# Designing a minibinder for acyl-CoA thioesterase

Target, acyl-CoA thioesterase: MSQLMMPNDANHLGSVHGGVILSIADKVAYVCACRHAQSICVTASVDRVSFESPVRIGQLVTFDATIRYVGNTSMEVGINIDAEDLITKIRTHTNTCYFTMVAIDSQGKPQTVPQLILETEEEKRNFEDARLRKELSLKYAKEKKKSDA

Starting binder: MIEELFEYYSERLRKAKSKEEVKKIFKEAYREGKEYFKSQGEDDWKIDMKLSVFAFKLFHHNPYWKGMLELLMDGYGDLFFEVLMEVLDE

Structure prediction before any mutation:
């Protein structure tokens, strides 16, 4: 998905607000997750978000979303975000976001999602990387609870 | 320091019972987060990006997201965008 950045998306200095970009990315993640789960999904968390460069008015921002990992009721959507200057054709990688999406039923309860079929070495690497990220997140949360208890 | 702000506003969001309370808490979090990131001496665009990430994570990384289901079914994602646009008009 691609979207042209307009003046209303930016501050008076021409830098696009990060929240605008994240709001679009959240919708992209929703669509990606819903297509996989074939159900309504909700965003449970966003992880490892870091912007490497500013985005400017007039740039075309491209969101490339893929399912990286599937748990029981959850999915991780990885989104590559690039900004392109349409005159110079210079394309800059601005961010990679990881959205944890949960499939839900009509009552708002989590429901199971289809397994992810891994065919390429890249897909297998992405899955293992995502699994590690979740493992580290859980370990950190568990250790914080012990120190607070 | 930013983790303490995150926990404080996450707890307040957990207790929120209406769309208006959620909106108010996010506006407060955005303002306080903005002051925090300004104090770090970063370029303006970096301050905005870090603040946006903070606010977005607060909205979507909140441990009480399951209790916010009614707001999600009522267009909760649009609420974040609404609050963002209101704050940006300041």

The structures and outcomes below come from computation, so they are plausible predictions that no experiment has checked.

## Candidate 1

Q: How does the starting binder fare with Met49Leu/Lys57Leu, both in helix 3?

A: It becomes a poorer predicted binder. Met49 rested against target Gly18 and Phe51, while Lys57 only grazed target Val46. The candidate cannot be placed reliably on the target, and neither mutation can be blamed alone.

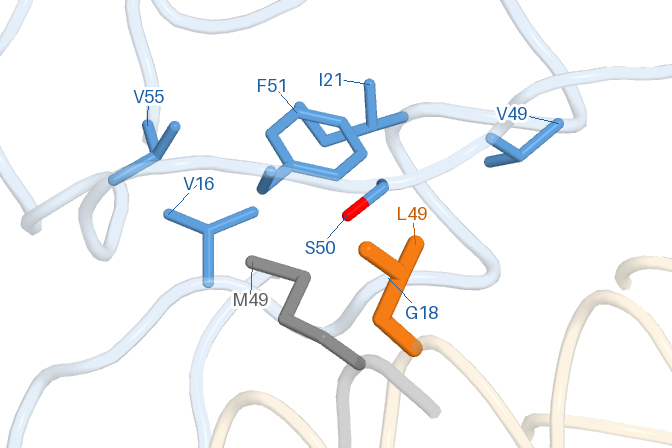
Met49Leu near target Gly18 and Phe51, with the old side chain gray, the new one orange and target residues blue. In every panel, a dashed line is a polar contact in that particular model; the text counts only contacts that most of the models share.

## Candidate 2

Q: What does Asp89Asn, in helix 4, do?

A: It gives a better predicted binder, which becomes the running best. Neither side chain holds a steady target contact, so any benefit of removing the charge seems indirect. Binder Phe81 replaces Leu84 against target Gly19 and Val20, Tyr76 gains a hydrogen bond to target Asp26, and Leu88 leaves target His17.

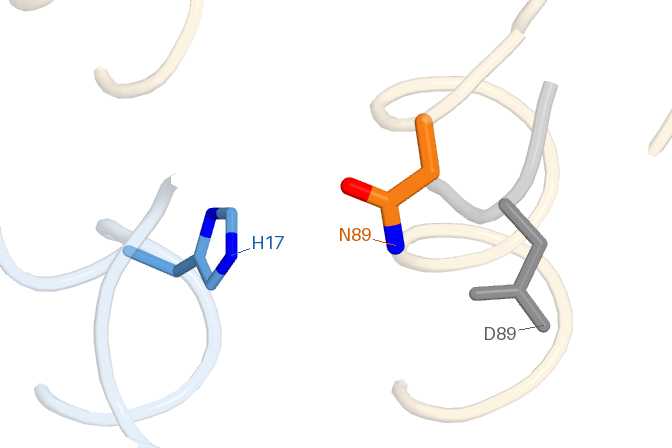
Asp89Asn near target His17, with the old binder overlaid on the new pose.

## Candidate 3

Q: What follows from Lys57Val?

A: The candidate is a poorer predicted binder, with no dependable pose. Lysine's faint contact with target Val46 hardly explains this, though valine's low helix propensity may contribute.

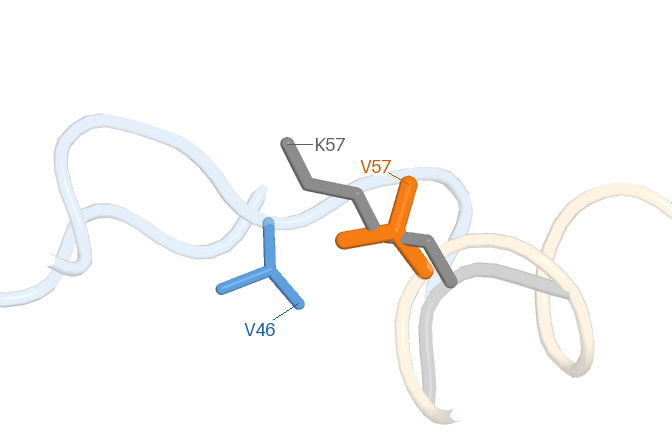
Lys57Val near target Val46.

## Candidate 4

Q: How does Leu69Glu, in a binder loop, compare?

A: A poorer predicted binder results. Leucine brushed target Ile40, whereas the charged glutamate finds no steady partner. Binder His60 and Tyr76 also lose their hydrogen bonds to target Asp26, which may outweigh packing gained elsewhere.

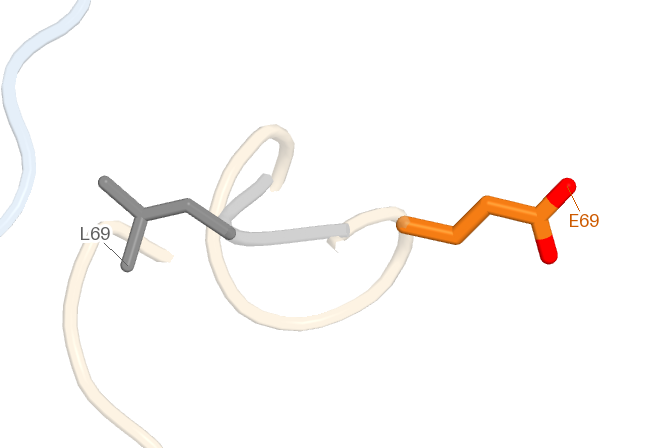
Leu69Glu, with the old binder overlaid on the new pose.

## Candidate 5

Q: What happens when Phe56Tyr adds a hydroxyl to helix 3?

A: This is a poorer predicted binder. The ring still packs against target Leu22, Asp26, Val46 and Phe99, and now hydrogen-bonds to Asp26. However, binder His60 and Tyr76 lose their bonds to Asp26, and Asp48 loses its bond to target His17. A polar group here may compete with existing partners.

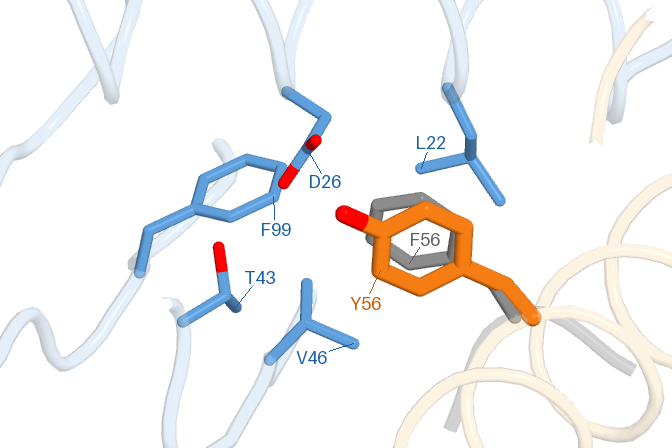
Phe56Tyr among target Leu22, Asp26, Val46 and Phe99.

## Candidate 6

Q: What about Ser52Phe/Glu70Met, in helix 3 and the following loop?

A: Together they make a far poorer predicted binder, whose placement is uncertain. Ser52 sat against target Gly18 and hydrogen-bonded to the Gly19 backbone, while Glu70 had no steady contact. A bulky ring probably cannot fit so close to the target backbone, although neither mutation is tested alone.

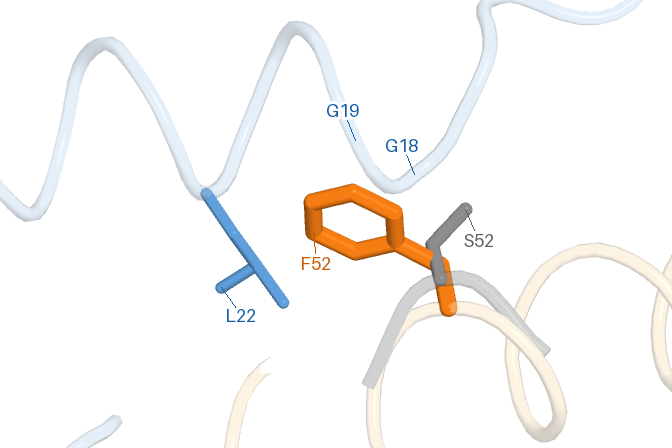
Ser52Phe near target Gly18, Gly19 and Leu22.

## Candidate 7

Q: What is the effect of Lys66Gln, in helix 3?

A: The running best gives rise to a poorer predicted binder. Lysine skimmed target Val42, and glutamine makes no lasting contact. The pose shifts: binder Phe80 and Phe81 leave target Gly19, and Met85 leaves target His17, as Leu84 and Leu88 move in. This rearrangement may be the cost.

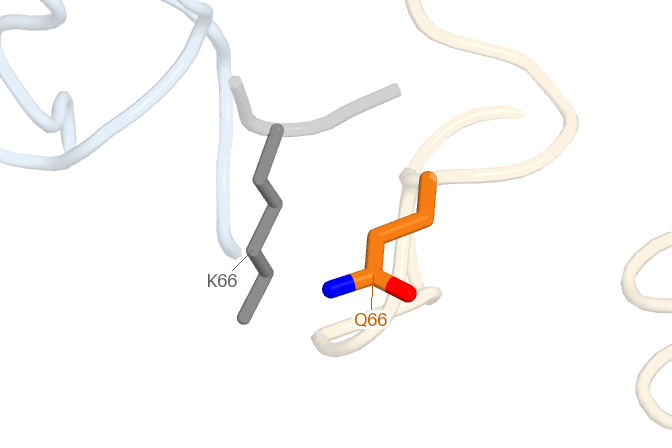
Lys66Gln, with the old binder overlaid on the new pose.

## Candidate 8

Q: How does Pro63Ala, also in helix 3, fare?

A: It yields a far better predicted binder and is carried forward. Neither residue steadily touches the target, but alanine restores the backbone NH that proline lacks, which may let the helix settle differently. In the shifted pose, binder Trp45, Phe56 and Lys57 gain packing against target Glu52, Thr43 and Val46, respectively, although His60 and Tyr76 stop hydrogen-bonding to target Asp26.

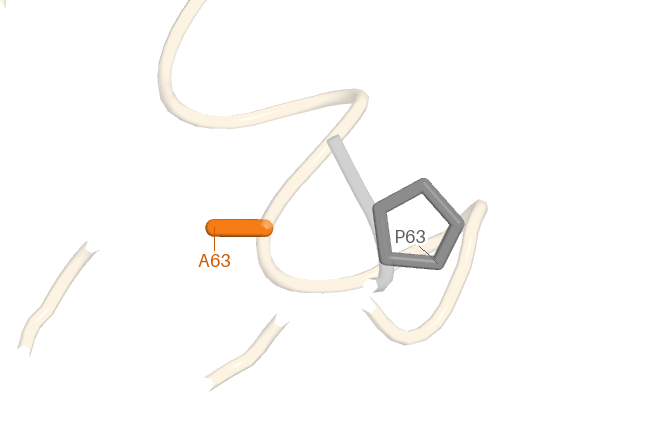
Close-up of Pro63Ala in the binder.

## Candidate 9

Q: With binder Lys57 now against target Val46, what does Lys57Met do?

A: It produces a far poorer predicted binder. Methionine keeps that contact, and binder Phe80 leaves target Gly19, which scarcely explains so large a drop. Leucine, valine and methionine all lack lysine's charged tip, suggesting that it matters.

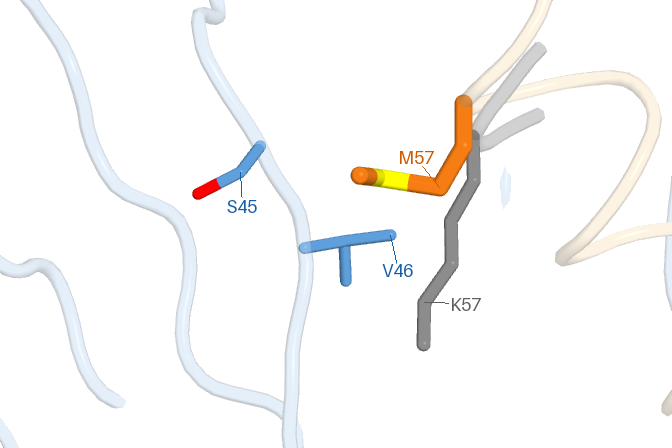
Lys57Met beside target Ser45 and Val46.

## Candidate 10

Q: What comes of Phe81Asp, in helix 4?

A: The outcome is a far poorer predicted binder. Phenylalanine covered target Gly19 and Val20, whereas aspartate forms a hydrogen bond with target Ser23 and a salt bridge with target Lys27. These apparently cannot repay the lost nonpolar burial. Binder Phe56, Leu69 and Leu72 lose contacts too.

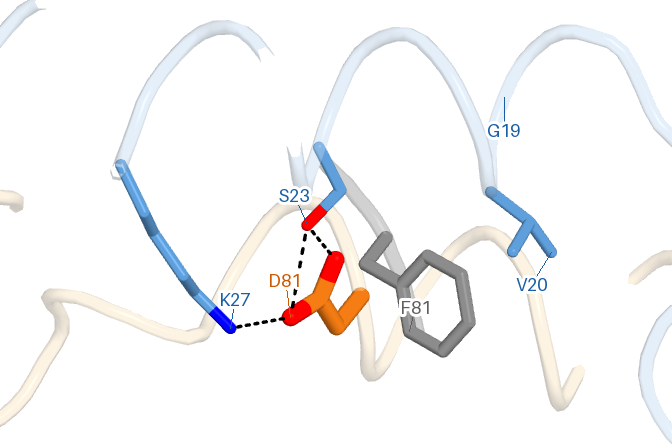
Phe81Asp near target Gly19, Val20, Ser23 and Lys27.

## Candidate 11

Q: How does Leu88Gln, further along helix 4, compare?

A: It is a far poorer predicted binder. Glutamine keeps leucine's packing against target His17 and adds a hydrogen bond to the target Gly19 backbone. Binder Asp48 loses its bond to His17, so a polar group reaching in here may disturb its neighbours.

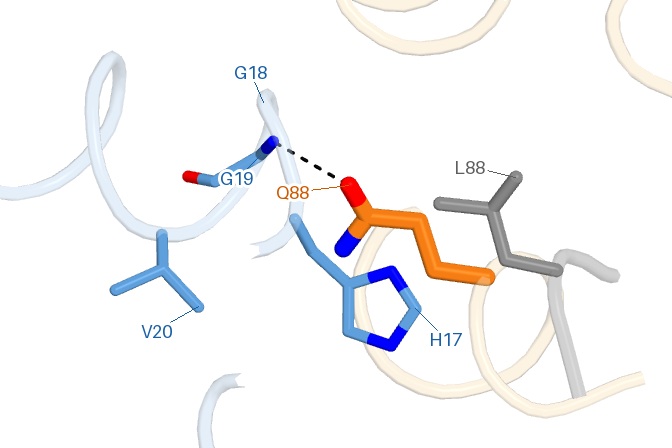
Leu88Gln near target His17 and Gly19.

## Candidate 12

Q: What happens with Asp48Tyr/Leu88Tyr, in helices 3 and 4?

A: The pair gives a far poorer predicted binder. Asp48 hydrogen-bonded to target His17 and the Gly18 backbone, but Tyr48 merely grazes target Asn11. Tyr88 stays against His17 and bonds to the target Gly19 backbone. Losing the aspartate's anchoring is a plausible cause, though either mutation could contribute.

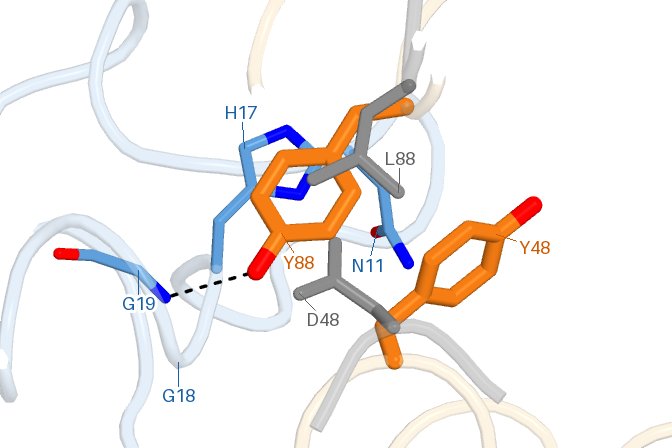
Asp48Tyr/Leu88Tyr near target Asn11, His17, Gly18 and Gly19.

## Candidate 13

Q: What does Gly33Ala/Gly77Tyr, in helices 2 and 4, do?

A: A better predicted binder emerges and becomes the running best. Neither glycine had a steady target contact, nor does Ala33, but Tyr77 hydrogen-bonds to target Asp26, as binder His60 does again. Binder Val53 gains target Leu22, while Phe56 trades target Thr43, Val46 and Phe99 for Ser23. Both the new bonds and steadier helices could help, and the credit cannot be divided.

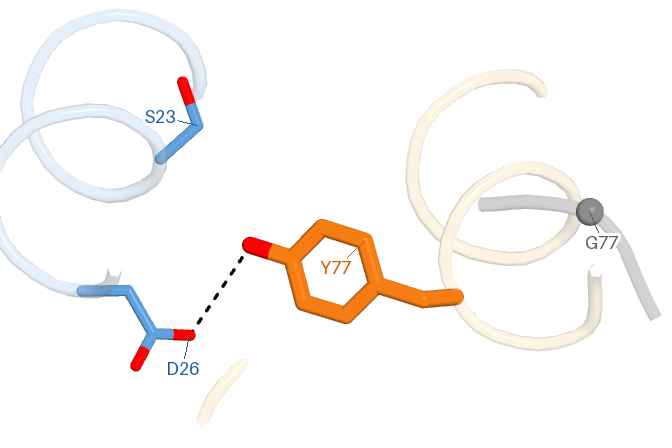
Gly77Tyr near target Ser23 and Asp26, with the old binder overlaid on the new pose.

## Candidate 14

Q: How does Phe56Arg/Leu88Tyr fare?

A: This combination is a far poorer predicted binder. Arg56 retains packing against target Leu22, Ser23 and Asp26, reaches Val46 and forms a salt bridge with Asp26, but binder Tyr77 loses its bond there. Tyr88 again bonds to the target Gly19 backbone. Competition for Asp26 would echo Phe56Tyr, though the effects are not separated.

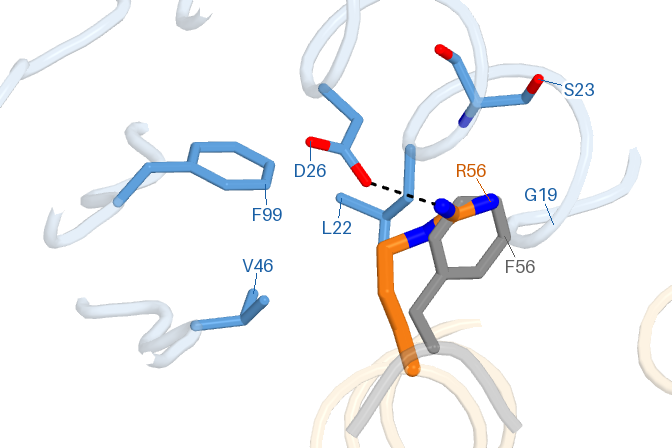
Phe56Arg among target Leu22, Ser23, Asp26 and Val46.

## Candidate 15

Q: What follows from Ser52Ala?

A: It makes a poorer predicted binder. Alanine still fits against target Gly18 but cannot hydrogen-bond to the Gly19 backbone, and binder Met85 leaves target Val20. The position seems to need a hydroxyl as well as small size.

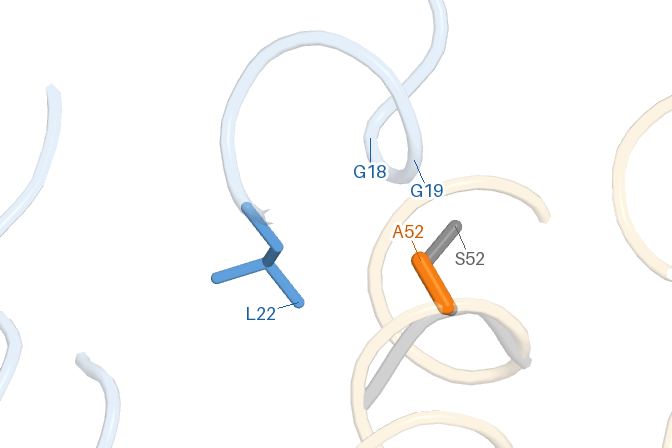
Ser52Ala beside target Gly18 and Gly19.

## Candidate 16

Q: What is the effect of Met68Asn, in a binder loop?

A: The candidate is a comparable predicted binder and is not adopted. Neither side chain steadily contacts the target. Binder His60 and Leu72 lose packing against target Asp26 and Val42, respectively, at little apparent cost.

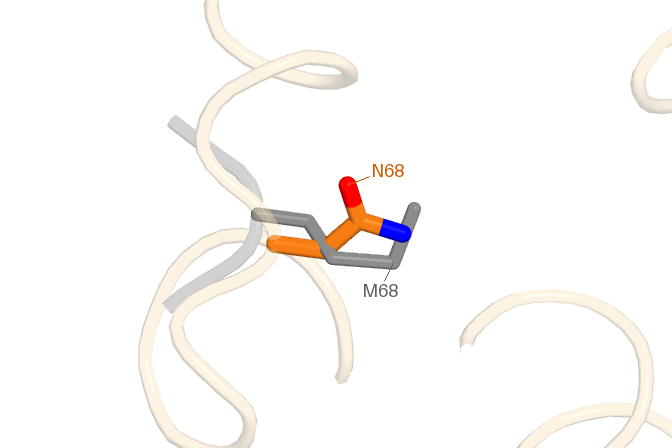
Close-up of Met68Asn in the binder.

## Candidate 17

Q: What about Leu72Met, in the same loop?

A: It is neither a better nor a poorer predicted binder, so the running best stays. Methionine gives up leucine's contact with target Val42, and binder His60 again loses packing against target Asp26. These contacts appear dispensable.

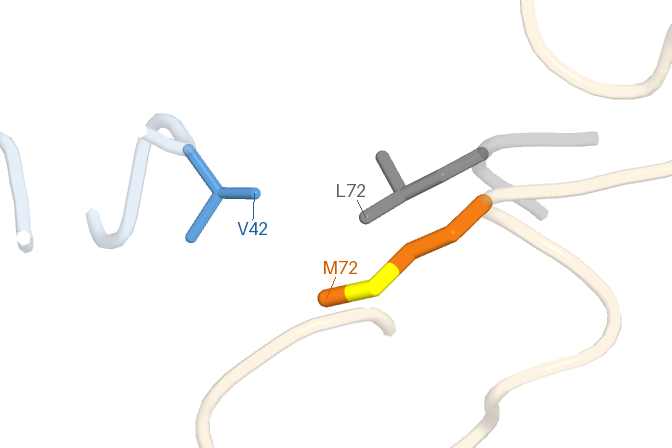
Leu72Met near target Val42.

## The overall best

Candidate 13, carrying Gly33Ala/Pro63Ala/Gly77Tyr/Asp89Asn, is a far better predicted binder than the start, with a confidently modelled interface.

Final binder: MIEELFEYYSERLRKAKSKEEVKKIFKEAYREAKEYFKSQGEDDWKIDMKLSVFAFKLFHHNAYWKGMLELLMDGYYDLFFEVLMEVLNE

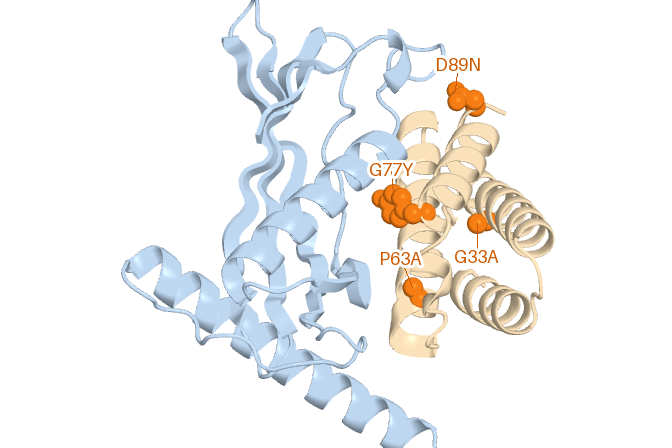
The final complex, with the target pale blue, the binder pale orange and side chains changed from the start as orange spheres.

## What this target wants

The predictions favor a binder whose helix 3 carries most of the interface. Near target His17, Gly18 and Gly19, they favor compact hydrogen-bonding side chains, binder Asp48 and Ser52. Phe56 supplies a nonpolar ring over target Leu22, Lys57 lies against target Val46, and His60 and Tyr77 hydrogen-bond to target Asp26. Binder Trp45 and Met49 cover the target loop around Phe51, while Tyr64 and Trp65 meet the strand around target Ala44.

In helix 4, the predictions favor hydrophobic Phe81 and Leu88, which join Met85 over the target's His17 to Ser23 stretch, and neutral Asn89, which ends up hydrogen-bonded to His17. They prefer alanine to proline at binder position 63 and tolerate the changes tried at 68 and 72.

They disfavor bulk at binder position 52, nonpolar replacements for Lys57, glutamine at 66 and glutamate at 69. Polar replacements at 56, 81 and 88 also look unwise: each gains a bond to the target, yet every candidate carrying one is a poorer predicted binder.